Minibinder design against NusG

The target is NusG, a transcription termination/antitermination protein, here from a bacterium of the PVC group. Its binding site spans a hydrophobic patch bordered by charged loops, an extended linker, and an aromatic surface near the C-terminus.

Target sequence: MPKQWFILHALSGHELKVQKNIASRVQQEEMEDLIGEVLIPSEKVSEVKQGRKTTVNRKFFPGYLLINISLYNDDKSVNAEAWTFIQNTPGVIGFLGGDRPPAMSDEEVNAIVNQIEEKKEVVAPKVMFEPGETVKVTDGPFTSSSGIIDEVDPERGVLKVLVSVFGREAPVELEYWQVERSAE

The binder has 72 residues, arranged as one helix and four strands. At the outset, the helix lies on the hydrophobic patch, the first strand follows the linker, and the middle strands face the aromatic surface.

Starting binder sequence: SDRLENEYIRAAFRIFAVIEPGEIFEIPLTVDGRRYRVFGRRDRRSGEVTVRAFRRGSSKLVLPPVVFRKPR

Folding the sequences together gives this model.
Amino acid sequence: MPKQWFILHALSGHELKVQKNIASRVQQEEMEDLIGEVLIPSEKVSEVKQGRKTTVNRKFFPGYLLINISLYNDDKSVNAEAWTFIQNTPGVIGFLGGDRPPAMSDEEVNAIVNQIEEKKEVVAPKVMFEPGETVKVTDGPFTSSSGIIDEVDPERGVLKVLVSVFGREAPVELEYWQVERSAE
Amino acid sequence: SDRLENEYIRAAFRIFAVIEPGEIFEIPLTVDGRRYRVFGRRDRRSGEVTVRAFRRGSSKLVLPPVVFRKPR
């Protein structure tokens, strides 16, 4: 019954219209008990423009919004009033996740919206390949072959790999997703 | 699948929150018993961030890439 956060899929370029429509209709239809904030995921950027500091929001993901809403009843059934309110909103395609959208935690939402800097390592480790590493090729004509990284170009996301096939070495340019670090 | 798309977009949000120009991130996903690799890359020059999802062991996209722009 408490409000939880969900992802809405909306027509690209309509995000602000959807946000404003929902906010206006929530007040007009007295739906505040079921429907809270609608957020457009954006990066807050400080700019200096003609000697003035300003904060500008730049959308991260065209076509996606976050909504705080009581979508499920205590018995875990979908609240039809809340569901229908959102589905009838012009520009909304629907909740992301089909007929049983999963909720997001407040921590997940805060990390996206406020860009909490002290938690940058908890998201995922960076992919950092080094020359000399052994990799296994997972796609392309050399699939299942092993190789040794000769050069790394992180700006282009490519590796120069010396692939060993039948006792011969061949230099091959591969993308990061075409290899795996361990020889599995 | 609707569950894969949800997890993919959530992974894209997490990568975007921390990714700096020139970095590449990978998030493994398991959805309905299947393994996926989600990669995010931020171009050093344009600042554009592209997120892609692959089934483990494949370089074929399983969902459309998510592309967004982030100032440098």
């Amino acid at each position: 019954m408490p409000k939880q956060w969900f992802i809405l899929h909306a027509l690209s370029g309509h995000e602000l219209k959807v946000q404003k429509n929902i906010a206006s209709r929530v007040q007009q239809e007295e739906m505040e008990d079921l429907i809270g904030e609608v957020l457009i995921p954006s990066e807050k950027v400080s700019e200096v423009k003609q000697g003035r500091k300003t904060t500008v929001n730049r959308k991260f993901f065209p076509g996606y919004l976050l909504i705080n809403i009581s979508l499920y009843n205590d018995d875990k059934s979908v609240n039809a009033e809340a569901w229908t309110f959102i589905q009838n909103t012009p520009g909304v395609i629907g909740f992301l996740g089909g007929d049983r959208p999963p909720a997001m935690s407040d921590e997940e939402v805060n990390a996206i919206v406020n860009q909490i800097e002290e938690k940058k390592e908890v998201v995922a480790p960076k992919v950092m390949f080094e020359p000399g590493e052994t990799v296994k090729v997972t796609d392309g004509p050399f699939t299942s072959s092993s190789g040794i990284i000769d050069e790394v170009d992180p700006e282009r996301g490519v590796l120069k790999v010396l692939v060993s096939v039948f006792g011969r070495e061949a230099p091959v340019e591969l993308e990061y997703w075409q290899v795996e670090r361990s020889a599995e | 699948s609707d569950r894969l798309e949800n997890e993919y977009i959530r992974a894209a949000f997490r990568i975007f929150a921390v990714i700096e120009p020139g970095e590449i991130f990978e998030i493994p996903l398991t959805v309905d018993g299947r393994r996926y690799r989600v990669f995010g890359r931020r171009d050093r020059r344009s600042g554009e961030v592209t997120v892609r999802a692959f089934r483990r062991g494949s370089s074929k996209l399983v969902l459309p890439p998510v592309v967004f722009r982030k100032p440098r």

All structures and effects described here are a structural model's predictions, plausible but not verified by experiment. Each mutant is made from, and compared with, the best design so far, called the incumbent.

Mutant 1. The mutations are asparagine 6 to tyrosine and glutamate 23 to glutamine, and together they are predicted to help binding. Helix position 6 trades a hydrogen bond to the backbone of target Leu96 for packing against Ile7, Leu96 and Pro102, nonpolar neighbours that suit a ring. Binder Gln23 still touches target Lys126, without the salt bridge. Both mutations carry forward.

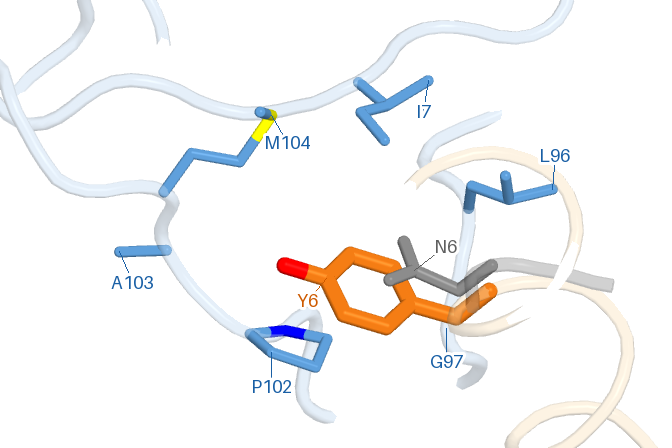
Asparagine 6 to tyrosine near target Ile7, Leu96 and Pro102, with the old side chain gray, the new one orange and target residues blue. Here and below, any dashes link polar atoms that lie close in one sampled model; some don't hold up in repeat predictions, and the text doesn't count them.

Mutant 2. If phenylalanine 16 to tyrosine is introduced, the binder is expected to be about as tight a partner as before. On the helix, Phe16 meets target Pro41, Ser42, Glu43, Lys59 and Phe61, whereas Tyr16 rests against Glu43 and Phe60. The hydroxyl seems to rearrange the packing without improving it, and the incumbent stays.

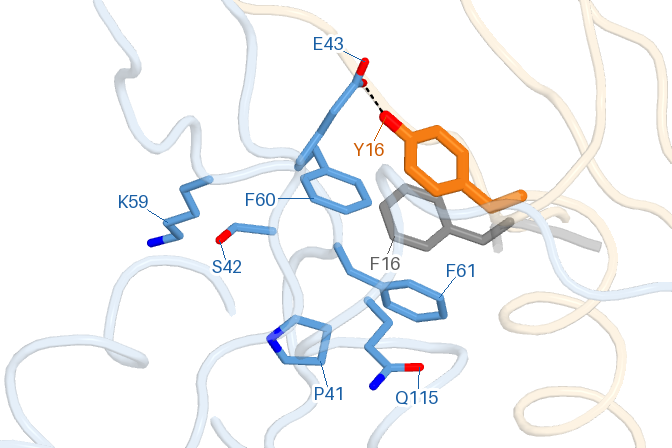
Phenylalanine 16 to tyrosine, with target Pro41, Glu43, Phe60 and Phe61.

Mutant 3. In this binder, arginine 42 to tyrosine reduces predicted binding. Arg42, on the second strand, forms a salt bridge with target Glu43, while the neutral tyrosine finds no lasting partner. Binder Ile24 also loses its backbone hydrogen bond to target Val127. Either loss could matter, and the mutation is dropped.

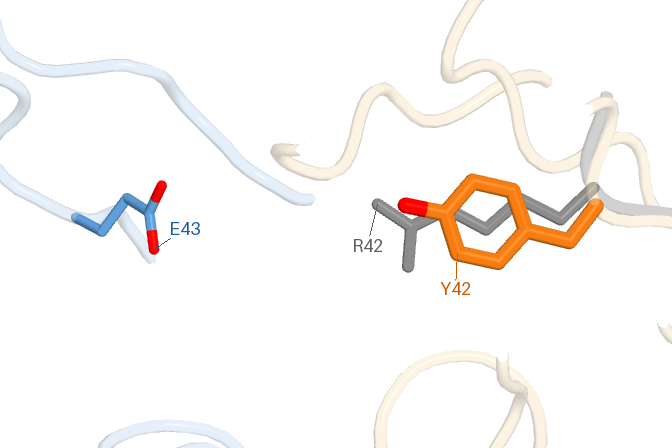
Arginine 42 to tyrosine, with target Glu43.

Mutant 4. Model output for arginine 44 to histidine with serine 59 to arginine: essentially unaltered binding. Loop position 44 gives up its salt bridge with target Glu155. Position 59, in another loop, exchanges contact with target Asp139 and a hydrogen bond to the Trp177 backbone for packing on Trp177. New contacts elsewhere may offset these losses. Neither mutation is kept.

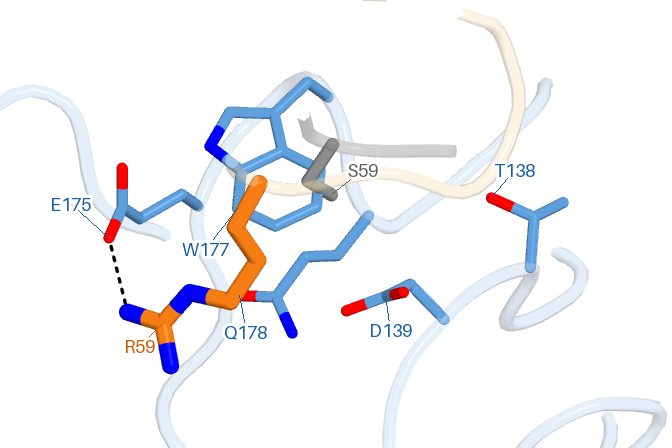
Serine 59 to arginine, near target Asp139 and Trp177.

Mutant 5. Consider proline 71 to arginine, which is predicted to help binding. Near the binder's end, Arg71 keeps the proline's contacts with target Arg58 and Phe60, loses Lys59, and brings like charge close to Arg58. These local contacts do not explain the gain. Farther away, binder Arg56 gains a salt bridge to target Glu180 as binder Arg37 loses one. This mutant becomes the incumbent.

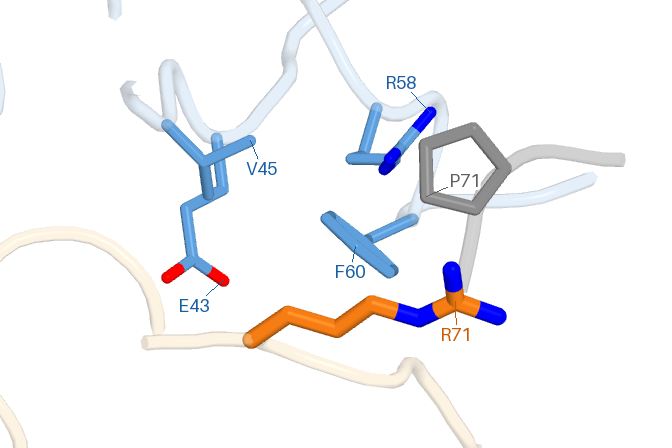
Proline 71 to arginine near target Arg58 and Phe60, with the old binder laid onto the new pose.

Mutant 6. If isoleucine 24 to valine and phenylalanine 68 to histidine are built in, a looser partner is predicted. On the first strand, Val24 loses target Pro154 but forms a backbone hydrogen bond with Val127. On the fourth, His68 leaves target Phe61 and hydrogen bonds to Glu43 and the backbone of Lys59 and Phe60. Polar bonds may be a poor exchange for aromatic packing here. Both mutations are discarded.

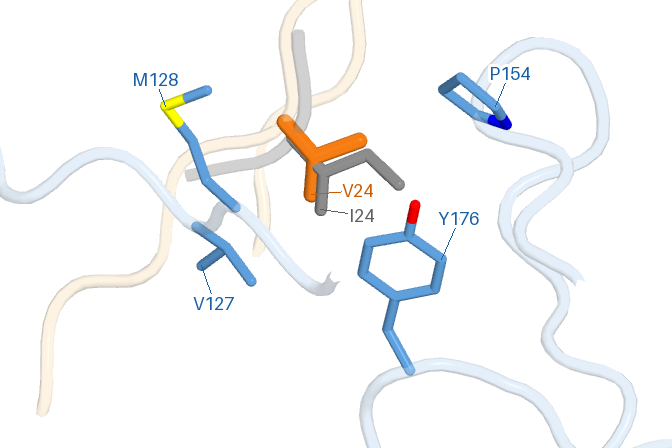
Isoleucine 24 to valine, with target Val127, Pro154 and Tyr176.

Mutant 7. In this binder, tyrosine 6 to alanine with arginine 71 to proline sharply reduces predicted binding. The model cannot place the binder reliably, so there are no new contacts to interpret. Earlier designs tolerate Pro71, which casts suspicion on removing the ring that covers target Ile7, Leu96 and Pro102, although that mutation is not tested alone. The incumbent stands.

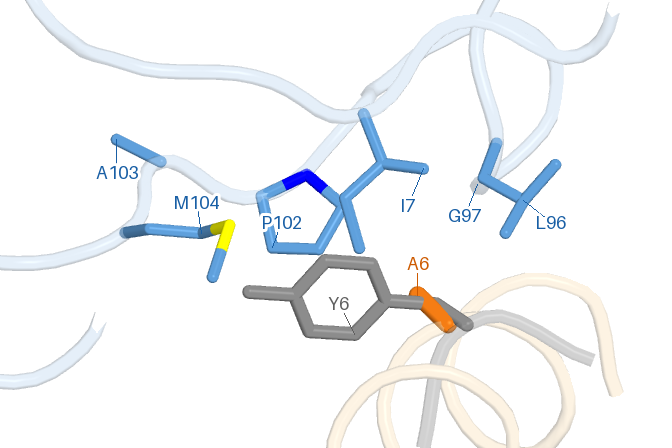
Tyrosine 6 to alanine, with target Ile7, Leu96 and Pro102.

Mutant 8. Model output for glutamate 26 to threonine with phenylalanine 68 to tryptophan: greatly impaired binding. Position 26 only grazes the target linker either way. The bulkier Trp68 shifts from target Phe61 to Glu43, Lys59 and Phe60, while binder Arg37, Arg41 and Arg52 lose contacts around the aromatic surface. The larger ring may unsettle the whole sheet. Neither mutation is retained.

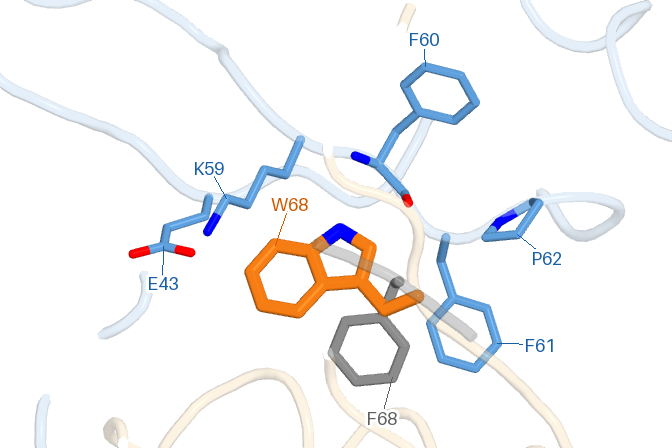
Phenylalanine 68 to tryptophan, near target Glu43, Lys59, Phe60 and Phe61.

Mutant 9. Take glutamate 5 to phenylalanine with alanine 17 to lysine: this pair is predicted to hurt binding badly. Phe5 touches target Leu96, as the glutamate does. Lys17 gains a salt bridge with target Glu118, but other helix residues lose packing on target Ile7, Pro41 and Phe61. A long side chain in place of alanine may keep the helix from seating properly. The pair is rejected.

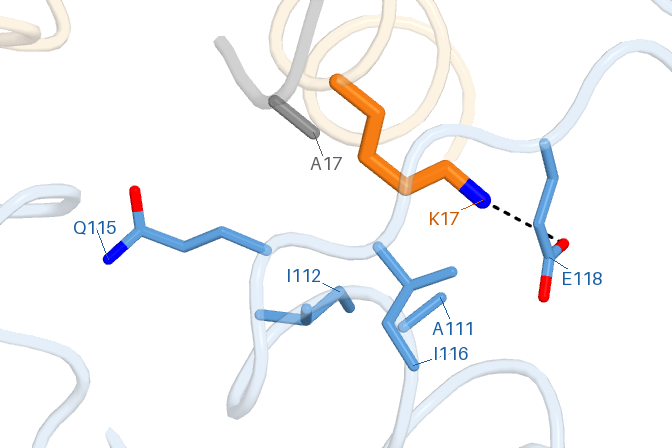
Alanine 17 to lysine, with target Ala111, Ile112 and Glu118.

Mutant 10. If glutamine 23 to glutamate is introduced, predicted binding is about the same. This reversion restores the salt bridge to target Lys126, where the incumbent's Gln23 has no persistent contact. The charge pair appears to be worth little, which suggests that Tyr6 accounts for the gain in mutant 1. Gln23 stays.

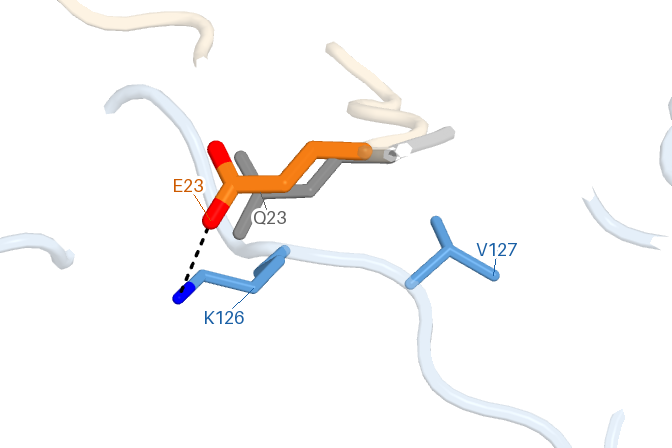
Glutamine 23 to glutamate, beside target Lys126 and Val127.

Mutant 11. In this binder, phenylalanine 25 to tryptophan does not appreciably alter modelled binding. Both rings lie against target Pro125 and Lys126, and tryptophan also reaches Ala124. Extra aromatic surface seems to earn little along the linker, and the incumbent is unchanged.

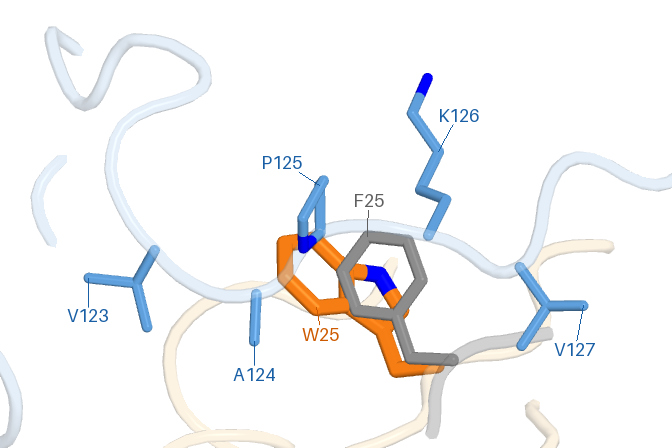
Phenylalanine 25 to tryptophan, alongside target Ala124, Pro125 and Lys126.

Mutant 12. Model output for glutamate 26 to asparagine with arginine 44 to serine: severely impaired binding. Position 26 goes from brushing target Pro125 and Lys126 to brushing Phe129, Val179 and Glu180, hinting that the first strand sits differently. Ser44 hydrogen bonds to target Glu155, but binder Arg52 loses target Trp177. These modest changes do not fully explain so large a drop. Both mutations are set aside.

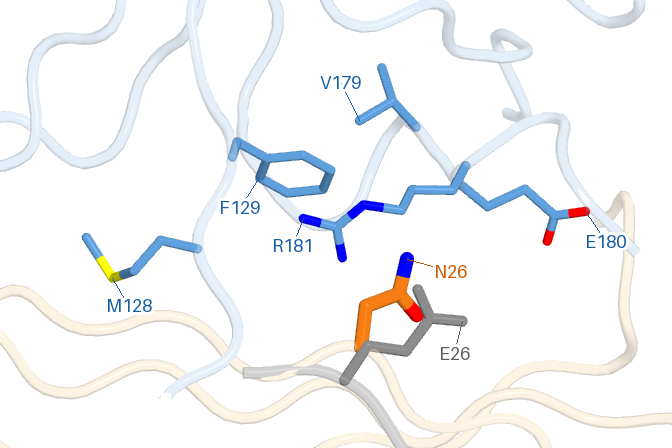
Glutamate 26 to asparagine, with target Phe129, Val179 and Glu180.

Mutant 13. Consider phenylalanine 13 to leucine with phenylalanine 25 to valine, a pair predicted to help binding. Leu13 keeps target Ile7, Pro41, Phe61 and Ile112 while giving up Tyr64 and Leu66. Val25 adds target Val127, and binder Glu26 gains a backbone hydrogen bond with target Lys126. Valine's preference for strands may encourage this pairing, though either mutation could be responsible. Both carry forward.

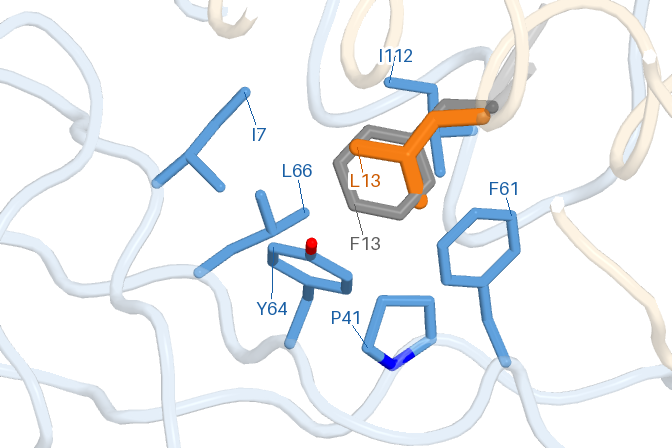
Phenylalanine 13 to leucine, among target Ile7, Pro41, Phe61 and Ile112.

Mutant 14. With phenylalanine 68 to lysine and arginine 69 to glutamate, the binder is expected to be a looser partner. Lys68 forms a salt bridge with target Glu43 but abandons Phe61 and Pro62, while position 69 stays at the margin. As in mutant 6, a polar contact seems not to replace the phenyl ring's packing. The incumbent remains.

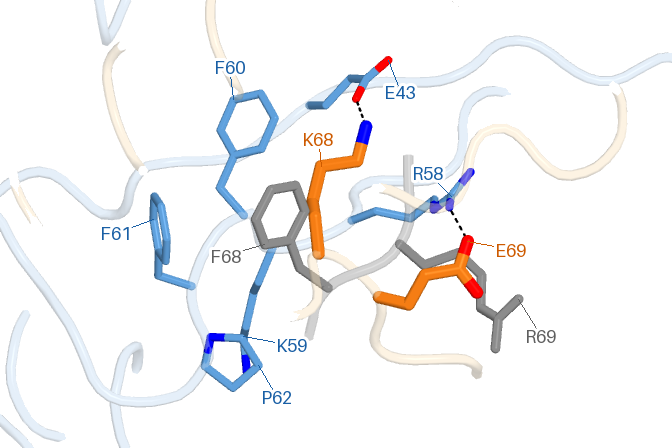
Phenylalanine 68 to lysine and arginine 69 to glutamate, near target Glu43, Lys59, Phe61 and Pro62.

Mutant 15. In this binder, leucine 13 to phenylalanine with proline 28 to isoleucine reduces computed binding. Phe13 regains target Tyr64 and Leu66, but Ile28 loses the proline's contact with target Val123, and binder Ala17 comes off target Ile112. Wider contact at position 13 is thus no guarantee of improvement, though the two effects cannot be separated. Neither mutation is kept.

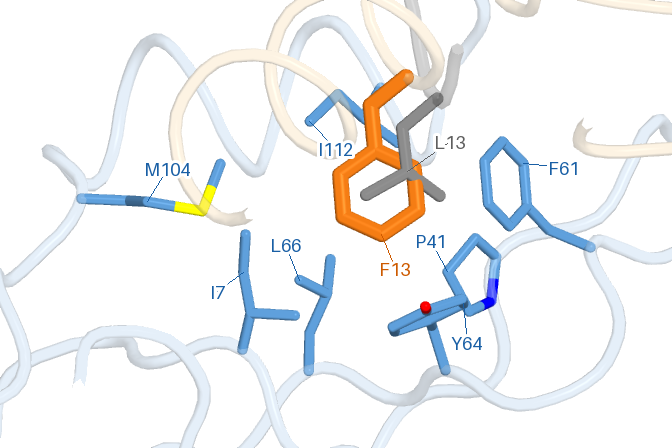
Leucine 13 to phenylalanine, with target Phe61, Tyr64, Leu66 and Ile112.

Mutant 16. Model output for glutamate 5 to aspartate with arginine 37 to glutamine: improved binding. Both shorter side chains do less directly: Asp5 scarcely reaches target Leu96, and Gln37, on the second strand, lacks the arginine's hydrogen bond to the backbone of target Val179. However, binder Ile24 and Phe39 now meet target Phe129, and binder Arg14 meets target Pro125. The trimming may let these surfaces settle together. This mutant becomes the incumbent.

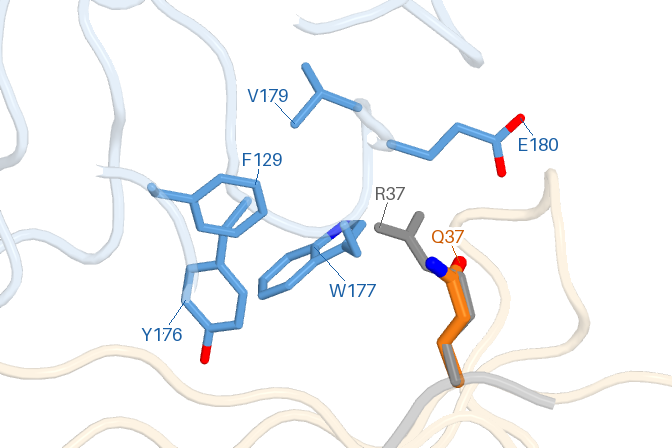
Arginine 37 to glutamine, near target Phe129, Val179 and Glu180.

Mutant 17. Take glutamine 23 to tyrosine with serine 59 to asparagine: together they are predicted to hurt binding. Tyr23 moves from target Val127 to Lys126 and Met128, and Asn59 loses the serine's hydrogen bond to target Asp139. Binder Ile24 also loses its backbone bond to target Met128, suggesting disturbed pairing with the linker. Both mutations are dropped.

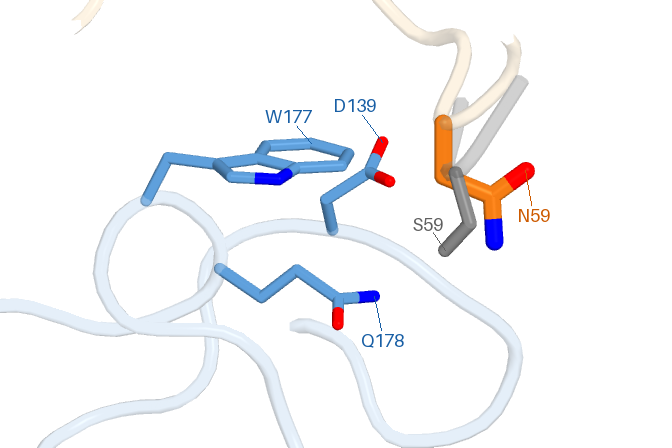
Serine 59 to asparagine, with target Asp139, Trp177 and Gln178.

The best design overall is mutant 16, which carries Asp5, Tyr6, Leu13, Gln23, Val25, Gln37 and Arg71. It is predicted to bind far better than the starting design, and its interface is modelled with confidence.

Final binder sequence: SDRLDYEYIRAALRIFAVIEPGQIVEIPLTVDGRRYQVFGRRDRRSGEVTVRAFRRGSSKLVLPPVVFRKRR

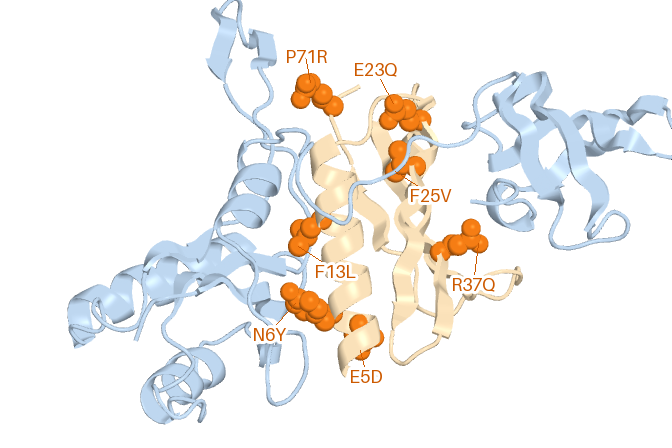
The whole final complex, with the target pale blue, the binder pale orange and side chains that differ from the start as orange spheres.

Against this target, the predictions favor a helix with a nonpolar face. Binder Tyr6, Ile9, Leu13 and Phe16 cover target Ile7, Pro41, Phe61, Leu96 and Ile112, with an aromatic ring at position 6 and small alanines at 12 and 17. Binder Phe68 adds to the packing on target Phe61. Along the linker, they favor a strand with branched Ile24 and Val25 whose backbone pairs with target Lys126 and Met128. Binder Ile24, Phe39 and Phe54 supply nonpolar partners for target Phe129, Tyr176 and Trp177. At the edges, the favored design has a small hydrogen bonding serine at 59 and arginine at 42 and 71.

The predictions argue against tyrosine at binder position 42 and, from paired mutations only, against alanine at 6, lysine at 17, replacing Glu26, and polar or larger residues at 68. They give little reason to pursue an extra salt bridge or a bigger ring, especially at the cost of hydrophobic packing or backbone pairing.